User: What surface does this nanobody cover on its target, a PfkB family carbohydrate kinase from Mesotoga?

Target: MLRYVSIITPNEMEMAELAGYNLGNEDATAKLHKMGCEDVLLRRGNKGVFFSGRSKSLVVLAFKVRVIDSTAAGDVFSGAFACSLDRKLDLHDSLRYACAAAALSVTRRGAQKSVPRNEEIESLLGE

Starting nanobody: QVQLQESGGGLVQPGGSLRLSCAASGTDVSTYQMGWYRQAPGKERELVASIDKYRYKMYAESVEGRFTISRDNVKNTLYLQMNSLKPEDTAMYYCRDFDSRSWGQGTQVTVSS

Backbone model:
């Protein structure tokens, strides 16, 4: 397990392989913490994301949008999340931003990996 | 010490309504994220609804349109209004403070036909 990684971002299948099947998010992420992972960000597709750190957890549910093409959603999420951390947004705002970016990407045709424009993302967030 | 105390559960007929309350102390229901989970026998605990510091509300698909999460910042209390209850909603309902990772003790909701 990656002891020096600041955050690990498994999807549900990867989490099950790492922590075991039929565990809820809280129990599964607790196992990863015992294995040495400091921060875990579980990606749940259309259910959103679940973050578990040393002292705090956070859930962000997926935005409800009409899905056209979900192929690039994971890559868009990761890119938007990295961008928001570089902009020094707090974790909550960074996860909301990344979820919004991924939601916008699935409303588009084609497998575009680029993060949507900030103005589009902010419009979906309502700010 | 964070303490979360749920109340408002009970036995109700299908189509009925209940309002759950979670009185919090040692934490502030408005400054981070609060949620309601439920657990039916033999199943994992699942998120039902959440409300964040911006009052943005999110719901599980199975309850959307029927349940409403809210909070009262003065009373430091989280609520779950449950309408149009179905037998499938029968579960122990738990309050969750995501900031401290604390759980309440739960309140039972039973919807019997």
């Amino acid at each position: 397990m990656l002891r020096y990684v600041s955050i690990i971002t498994p999807n549900e299948m990867e989490m099950a392989e790492l922590a075991g099947y039929n565990l809820g998010n809280e129990d599964a992420t607790a196992k990863l913490h015992k294995m040495g992972c400091e921060d875990v960000l579980l990606r749940r597709g259309n259910k959103g994301v679940f973050f578990s750190g040393r002292s705090k957890s956070l859930v962000v549910l997926a935005f409800k949008v009409r899905v056209i093409d979900s192929t690039a959603a994971g890559d868009v999420f990761s890119g938007a999340f990295a961008c928001s951390l570089d902009r020094k947004l707090d974790l909550h705002d960074s996860l909301r931003y990344a979820c919004a970016a991924a939601a916008l990407s699935v409303t588009r045709r084609g497998a575009q990996k680029s993060v949507p424009r900030n103005e589009e993302i902010e419009s979906l967030l309502g700010e | 010490q964070v303490q979360l105390q749920e109340s408002g559960g009970g036995l109700v007929q299908p189509g009925g309504s209940l309002r759950l309350s979670c009185a919090a102390s040692g934490t502030d229901v408005s400054t981070y994220q609060m949620g309601w989970y439920r657990q039916a026998p033999g199943k994992e605990r699942e998120l039902v609804a959440s409300i964040d510091k911006y009052r943005y509300k999110m719901y599980a698909e199975s309850v959307e349109g029927r349940f409403t999460i809210s909070r009262d910042n003065v009373k430091n209390t989280l609520y779950l209004q449950m309408n149009s209850l179905k037998p499938e909603d029968t579960a122990m309902y738990y309050c969750r403070d995501f900031d401290s990772r604390s759980w309440g003790q739960g309140t039972q909701v039973t919807v019997s036909s």

Advisor: It covers the target strand S57 to V60, the adjoining loops, and helical patches around E26 and H92. Numbering is sequential along each chain, not an antibody scheme. All structures and effects here are computed predictions, with no laboratory measurement behind them.

User: The first trial is D52G/R101E. Binder D52 hydrogen-bonds to target H92, while binder R101 pairs with target E26 and lies against S55 and K56. What happens?

Advisor: The pair is predicted to impair binding, and no reliable complex emerges. Glutamate may repel target E26, but either mutation could be responsible.

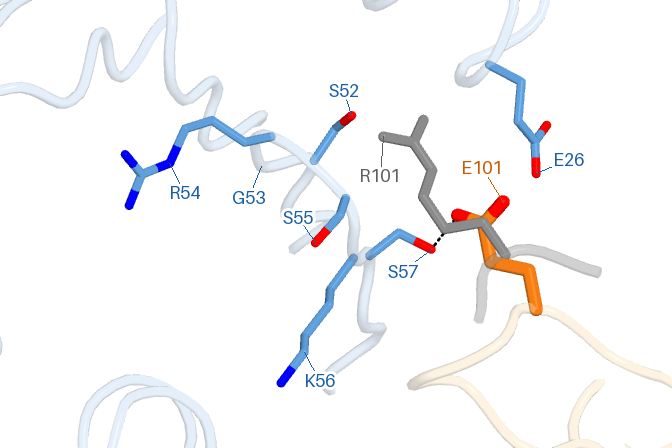
R101E near target E26 and S52 to S57, with the old side chain gray, the new one orange and target residues blue. Each close-up shows one of several predicted models, with close polar atoms joined by dashes; the text goes by what most predictions agree on, which may be fewer bonds.

User: And D52G/K53L? Binder K53 forms a salt bridge with target D90 and, like D52, touches H92.

Advisor: This is predicted to be deleterious. The nanobody's placement becomes uncertain, perhaps because CDR2 gives up polar contacts on neighboring residues.

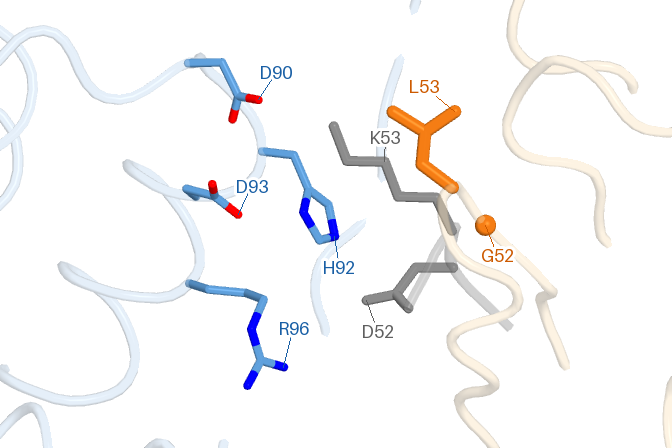
K53L and D52G near target D90, H92, D93 and R96.

User: What about F98N/R101D? Binder F98 rests on target S57 to V59, bonding backbone to backbone with S57, and R101 reaches target E26.

Advisor: Binding is predicted to suffer, with no dependable pose. Losing the ring and reversing the charge are both plausible causes.

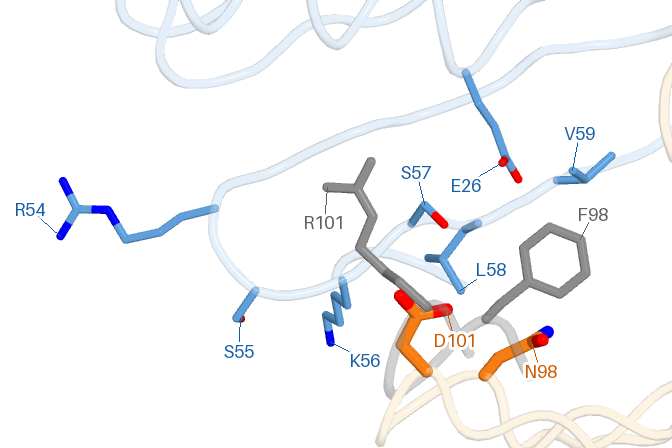
F98N and R101D near target E26 and R54 to V59.

User: D52N/Y56Q alters the binder's partner for target H92 and a tyrosine that only grazes target R96. Is it tolerated?

Advisor: It is predicted to be deleterious, leaving the docking unresolved. Asparagine can still hydrogen-bond, so the contacts offer no clear explanation.

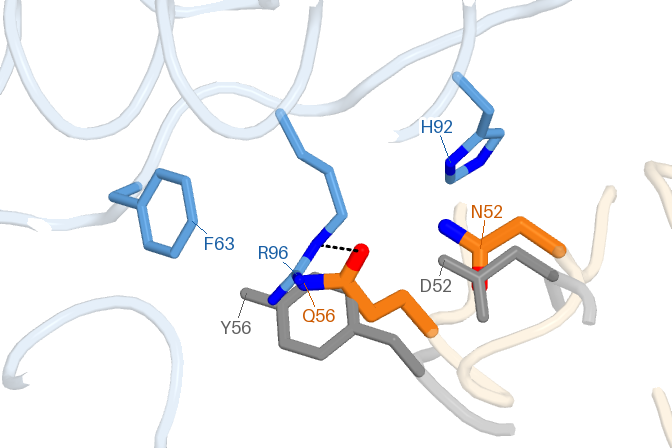
D52N and Y56Q near target F63, H92 and R96.

User: How does Q33Y/R101Q fare? Binder Q33 touches target L58 and bonds to V59's backbone, while R101 has its bridge to target E26.

Advisor: The prediction is impaired binding, without a trustworthy pose. Tyrosine may crowd the strand, though its effect cannot be separated from the arginine's loss.

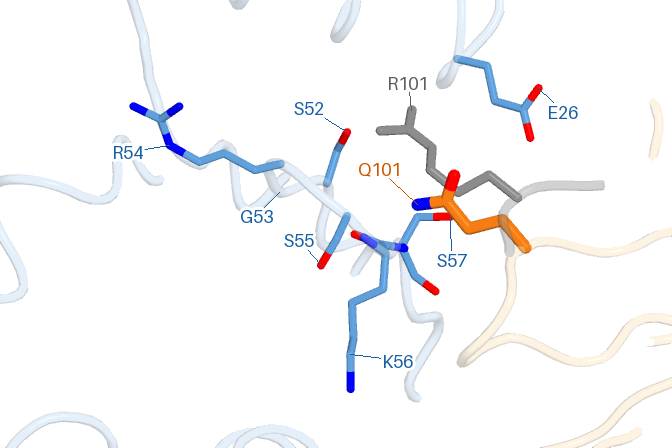
R101Q near target E26 and S52 to S57.

User: D52G/F98A trims the side chains against target H92 and the strand. The result?

Advisor: The combination is predicted to be deleterious. No convincing complex forms, possibly because two separate patches lose contact together.

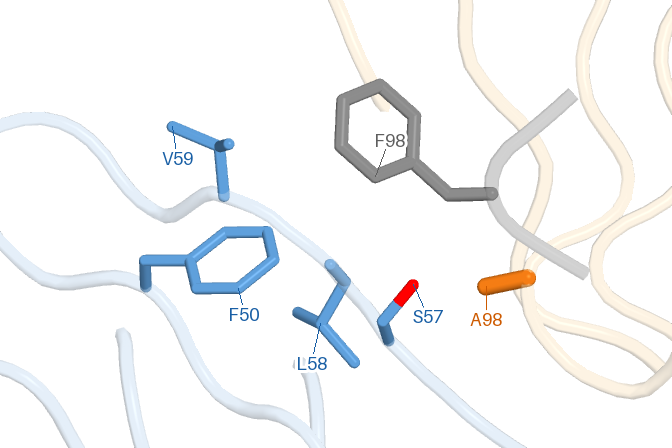
F98A near target F50 and S57 to V59.

User: Does D52V/F98Y, at those same contacts, behave differently?

Advisor: It too is predicted to impair binding, with no settled pose. The ring survives, but its added hydroxyl may fit poorly, or valine may not suit target H92.

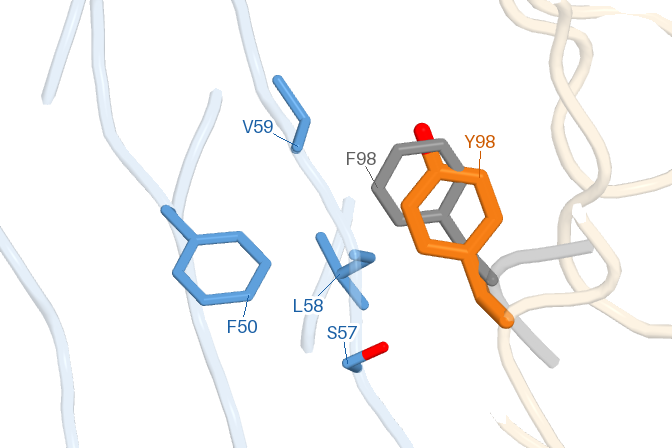
F98Y near target F50 and S57 to V59.

User: What of Y54H/F98L? Binder Y54 lies against target H92 and hydrogen-bonds to D93, and F98 covers the strand.

Advisor: A deleterious effect is predicted, and the binding position is unclear. Both replacements are smaller and may cover their patches less well.

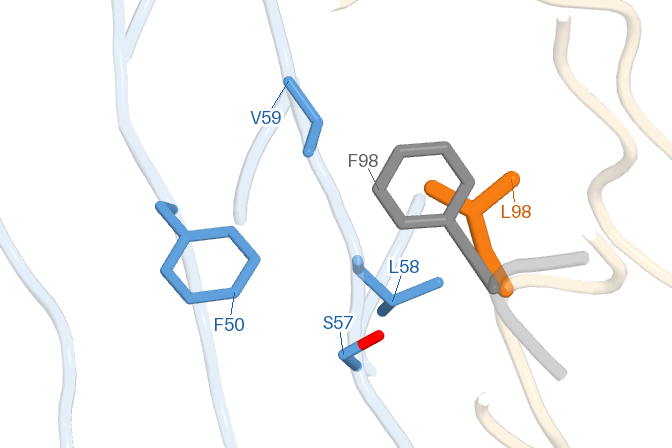
F98L near target F50 and S57 to V59.

User: And Y32A/S50G? Binder Y32 contacts target K56 and L58 and bonds to S57's backbone. Binder S50 has no lasting target contact.

Advisor: These are predicted to impair binding and yield no credible pose. Losing the tyrosine is the more obvious suspect, though glycine could loosen the binder's fold.

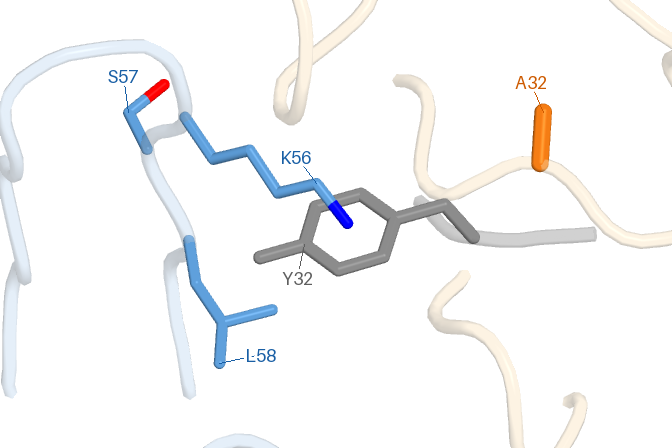
Y32A near target K56, S57 and L58, with the variant laid onto the earlier design's pose.

User: The starting sequence is still the working design, then. What does Y56K do to the binder position that grazes target R96?

Advisor: It is predicted to be beneficial and becomes the working design. The lysine still only brushes target R96. Binder R101 gains a hydrogen bond to target R54's backbone, while binder D52 loses its bond to H92. These shifts do not readily explain the gain.

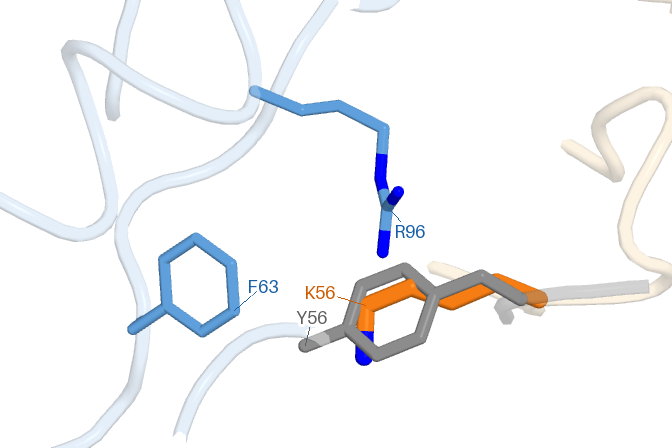
Y56K near target F63 and R96.

User: How about M58Q/R96K? Binder M58 now leans on target L61, and binder R96 forms a salt bridge with target E26.

Advisor: The pair is predicted to improve binding, and both are kept. Binder Q58 touches target V60 and L61 and hydrogen-bonds to the backbone of V59 and L61. Binder K96 keeps the bridge and adds a bond to target S57, and the D52 bond returns. An amide can satisfy an exposed strand edge as methionine cannot, which probably helps, though lysine may contribute too.

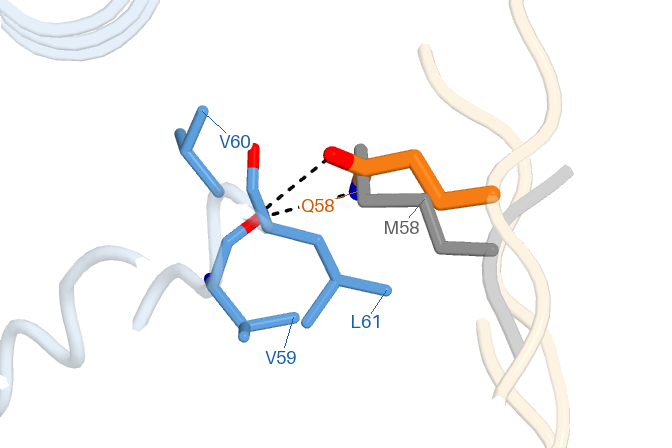
M58Q near target V59, V60 and L61.

User: And K57P/D99N? Binder K57 has no persistent target contact, and D99 makes a salt bridge with target K56.

Advisor: Together they are predicted to be beneficial, so they join the working design. Proline stays out of contact, and N99 only skims target S55 and K56. The bridge is evidently dispensable here. Proline might stiffen CDR2, but the contacts do not account for the improvement.

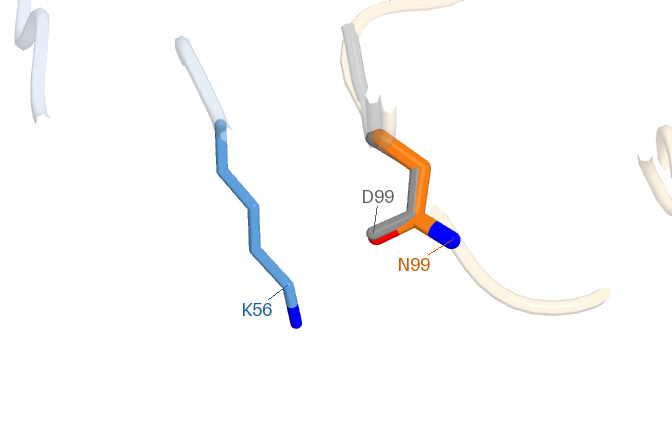
D99N near target K56.

User: What does Y32K do, replacing the ring that contacts target K56 to L58?

Advisor: It is predicted to be strongly deleterious, and the pose is no longer reliable. This mutation comes alone, and it agrees with the alanine trial. The site likely needs tyrosine's broad face and hydrogen bond, and lysine may also repel target K56.

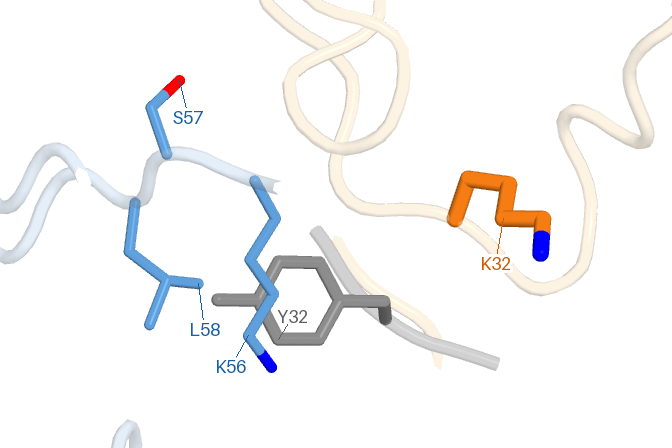
Y32K near target K56, S57 and L58.

User: What about Y54V/N99Q? Binder Y54 holds target H92 and D93, while N99 skims target S55 and K56.

Advisor: Binding is predicted to be greatly impaired. Valine makes no stable contact, and Q99 remains peripheral. Binder R55 moves onto target H92 and D93, but binder K53 loses its bridge to D90 and R101 its bond to target R54. Losing the tyrosine probably matters most, although it is not tested alone.

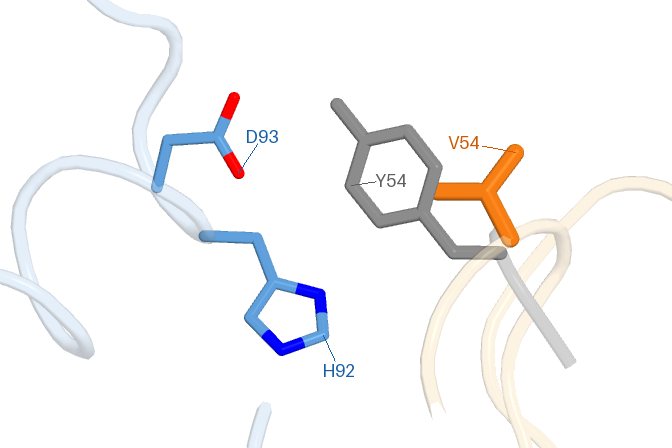
Y54V near target H92 and D93.

User: And T31I/Q58N? Binder T31 makes no steady contact, whereas Q58 bonds to the backbone of target V59 and L61.

Advisor: A large deleterious effect is predicted. Isoleucine finds no partner, and N58 retains only its packing against target L61. Binder Y32 loses its hold on target K56 and S57, and binder L47 leaves L61, though binder Y37 gains contact with E26. Asparagine, one carbon shorter, probably cannot reach the backbone, but T31I may share the blame.

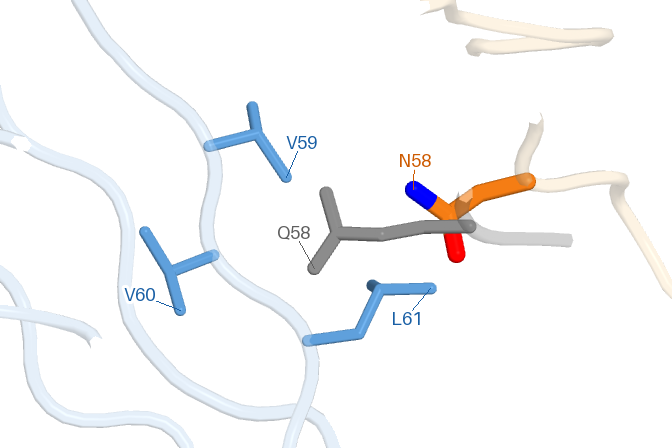
Q58N near target V59, V60 and L61.

User: How does S100T/R101L do? Binder S100 grazes target S55. Binder R101 now bonds to the backbone of target G53 and R54 and lies along S55 to S57.

Advisor: This is predicted to improve binding and is carried forward. Threonine still only grazes S55, and leucine keeps the packing without the hydrogen bonds. Binder Y37 gains contact with target E26, and binder E44 with target D27 despite their like charges. Position 101 may mainly need a nonpolar surface, which arginine's stem also offers. That fits the poorer glutamate, aspartate and glutamine variants, though each had a second mutation, as does this one.

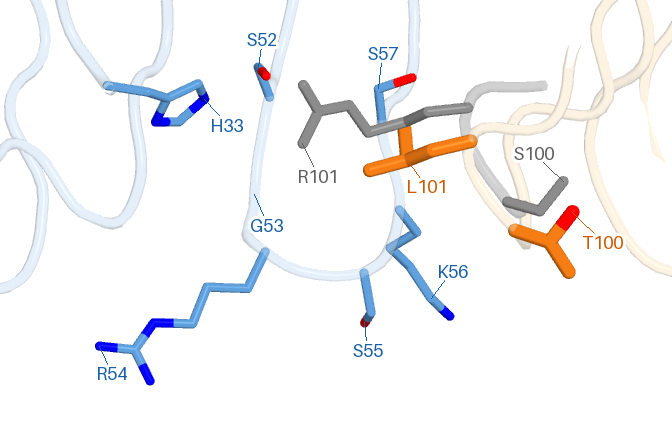
R101L and S100T near target H33 and S52 to S57.

User: What happens with F98G, which removes the ring lying on target S57 to V59?

Advisor: It is predicted to impair binding severely. The backbone bond to S57 survives, but the packing disappears, as do binder Y37's contacts with target E26 and binder E44's packing on D27. The ring seems to seat this side of the interface, consistent with every earlier replacement there.

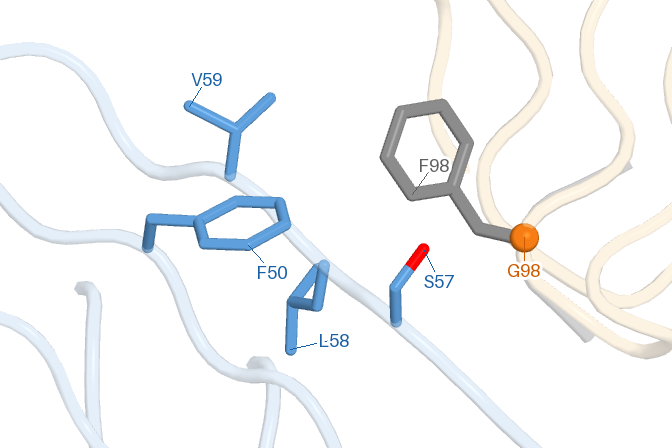
F98G near target F50 and S57 to V59.

User: Which design is best overall?

Advisor: The one carrying Y56K/K57P/M58Q/R96K/D99N/S100T/R101L. It is predicted to bind far better than the start, with a confidently modelled interface.

Final nanobody: QVQLQESGGGLVQPGGSLRLSCAASGTDVSTYQMGWYRQAPGKERELVASIDKYRKPQYAESVEGRFTISRDNVKNTLYLQMNSLKPEDTAMYYCKDFNTLSWGQGTQVTVSS

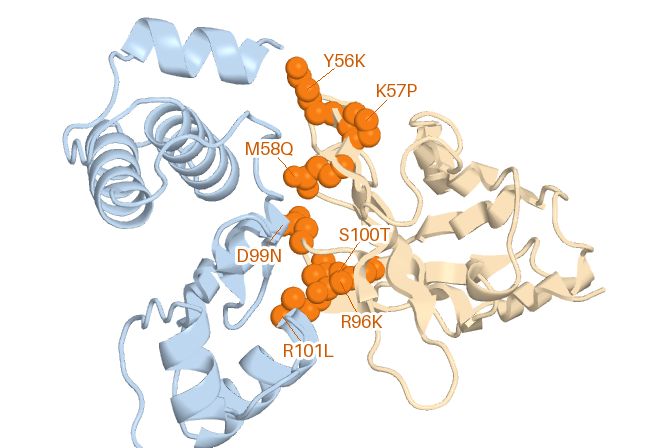
The final complex, with the target pale blue, the binder pale orange and side chains that differ from the start as orange spheres.

User: So what does this target want from a binder?

Advisor: The predictions favor covering the target strand with aromatic rings and hydrogen-bonding to its backbone. Binder Y32 and F98 have the clearest support, since replacing either alone is very costly. Glutamine suits binder position 58, apparently for its reach, and Q33 also bonds to that backbone.

Around the strand, they favor binder K96 facing target E26, leucine at 101 along target S55 to S57, and binder D52, K53 and Y54 against target D90, H92 and D93. These preferences rest on paired mutations and are less certain. Lysine at binder position 56 helps on its own and, in the final model, bonds to target L125's backbone.

They disfavor stripping the rings at binder positions 32, 54 and 98, shortening Q58, or placing an acid at 101. Not every salt bridge needs saving, as the best design does without the one from binder D99.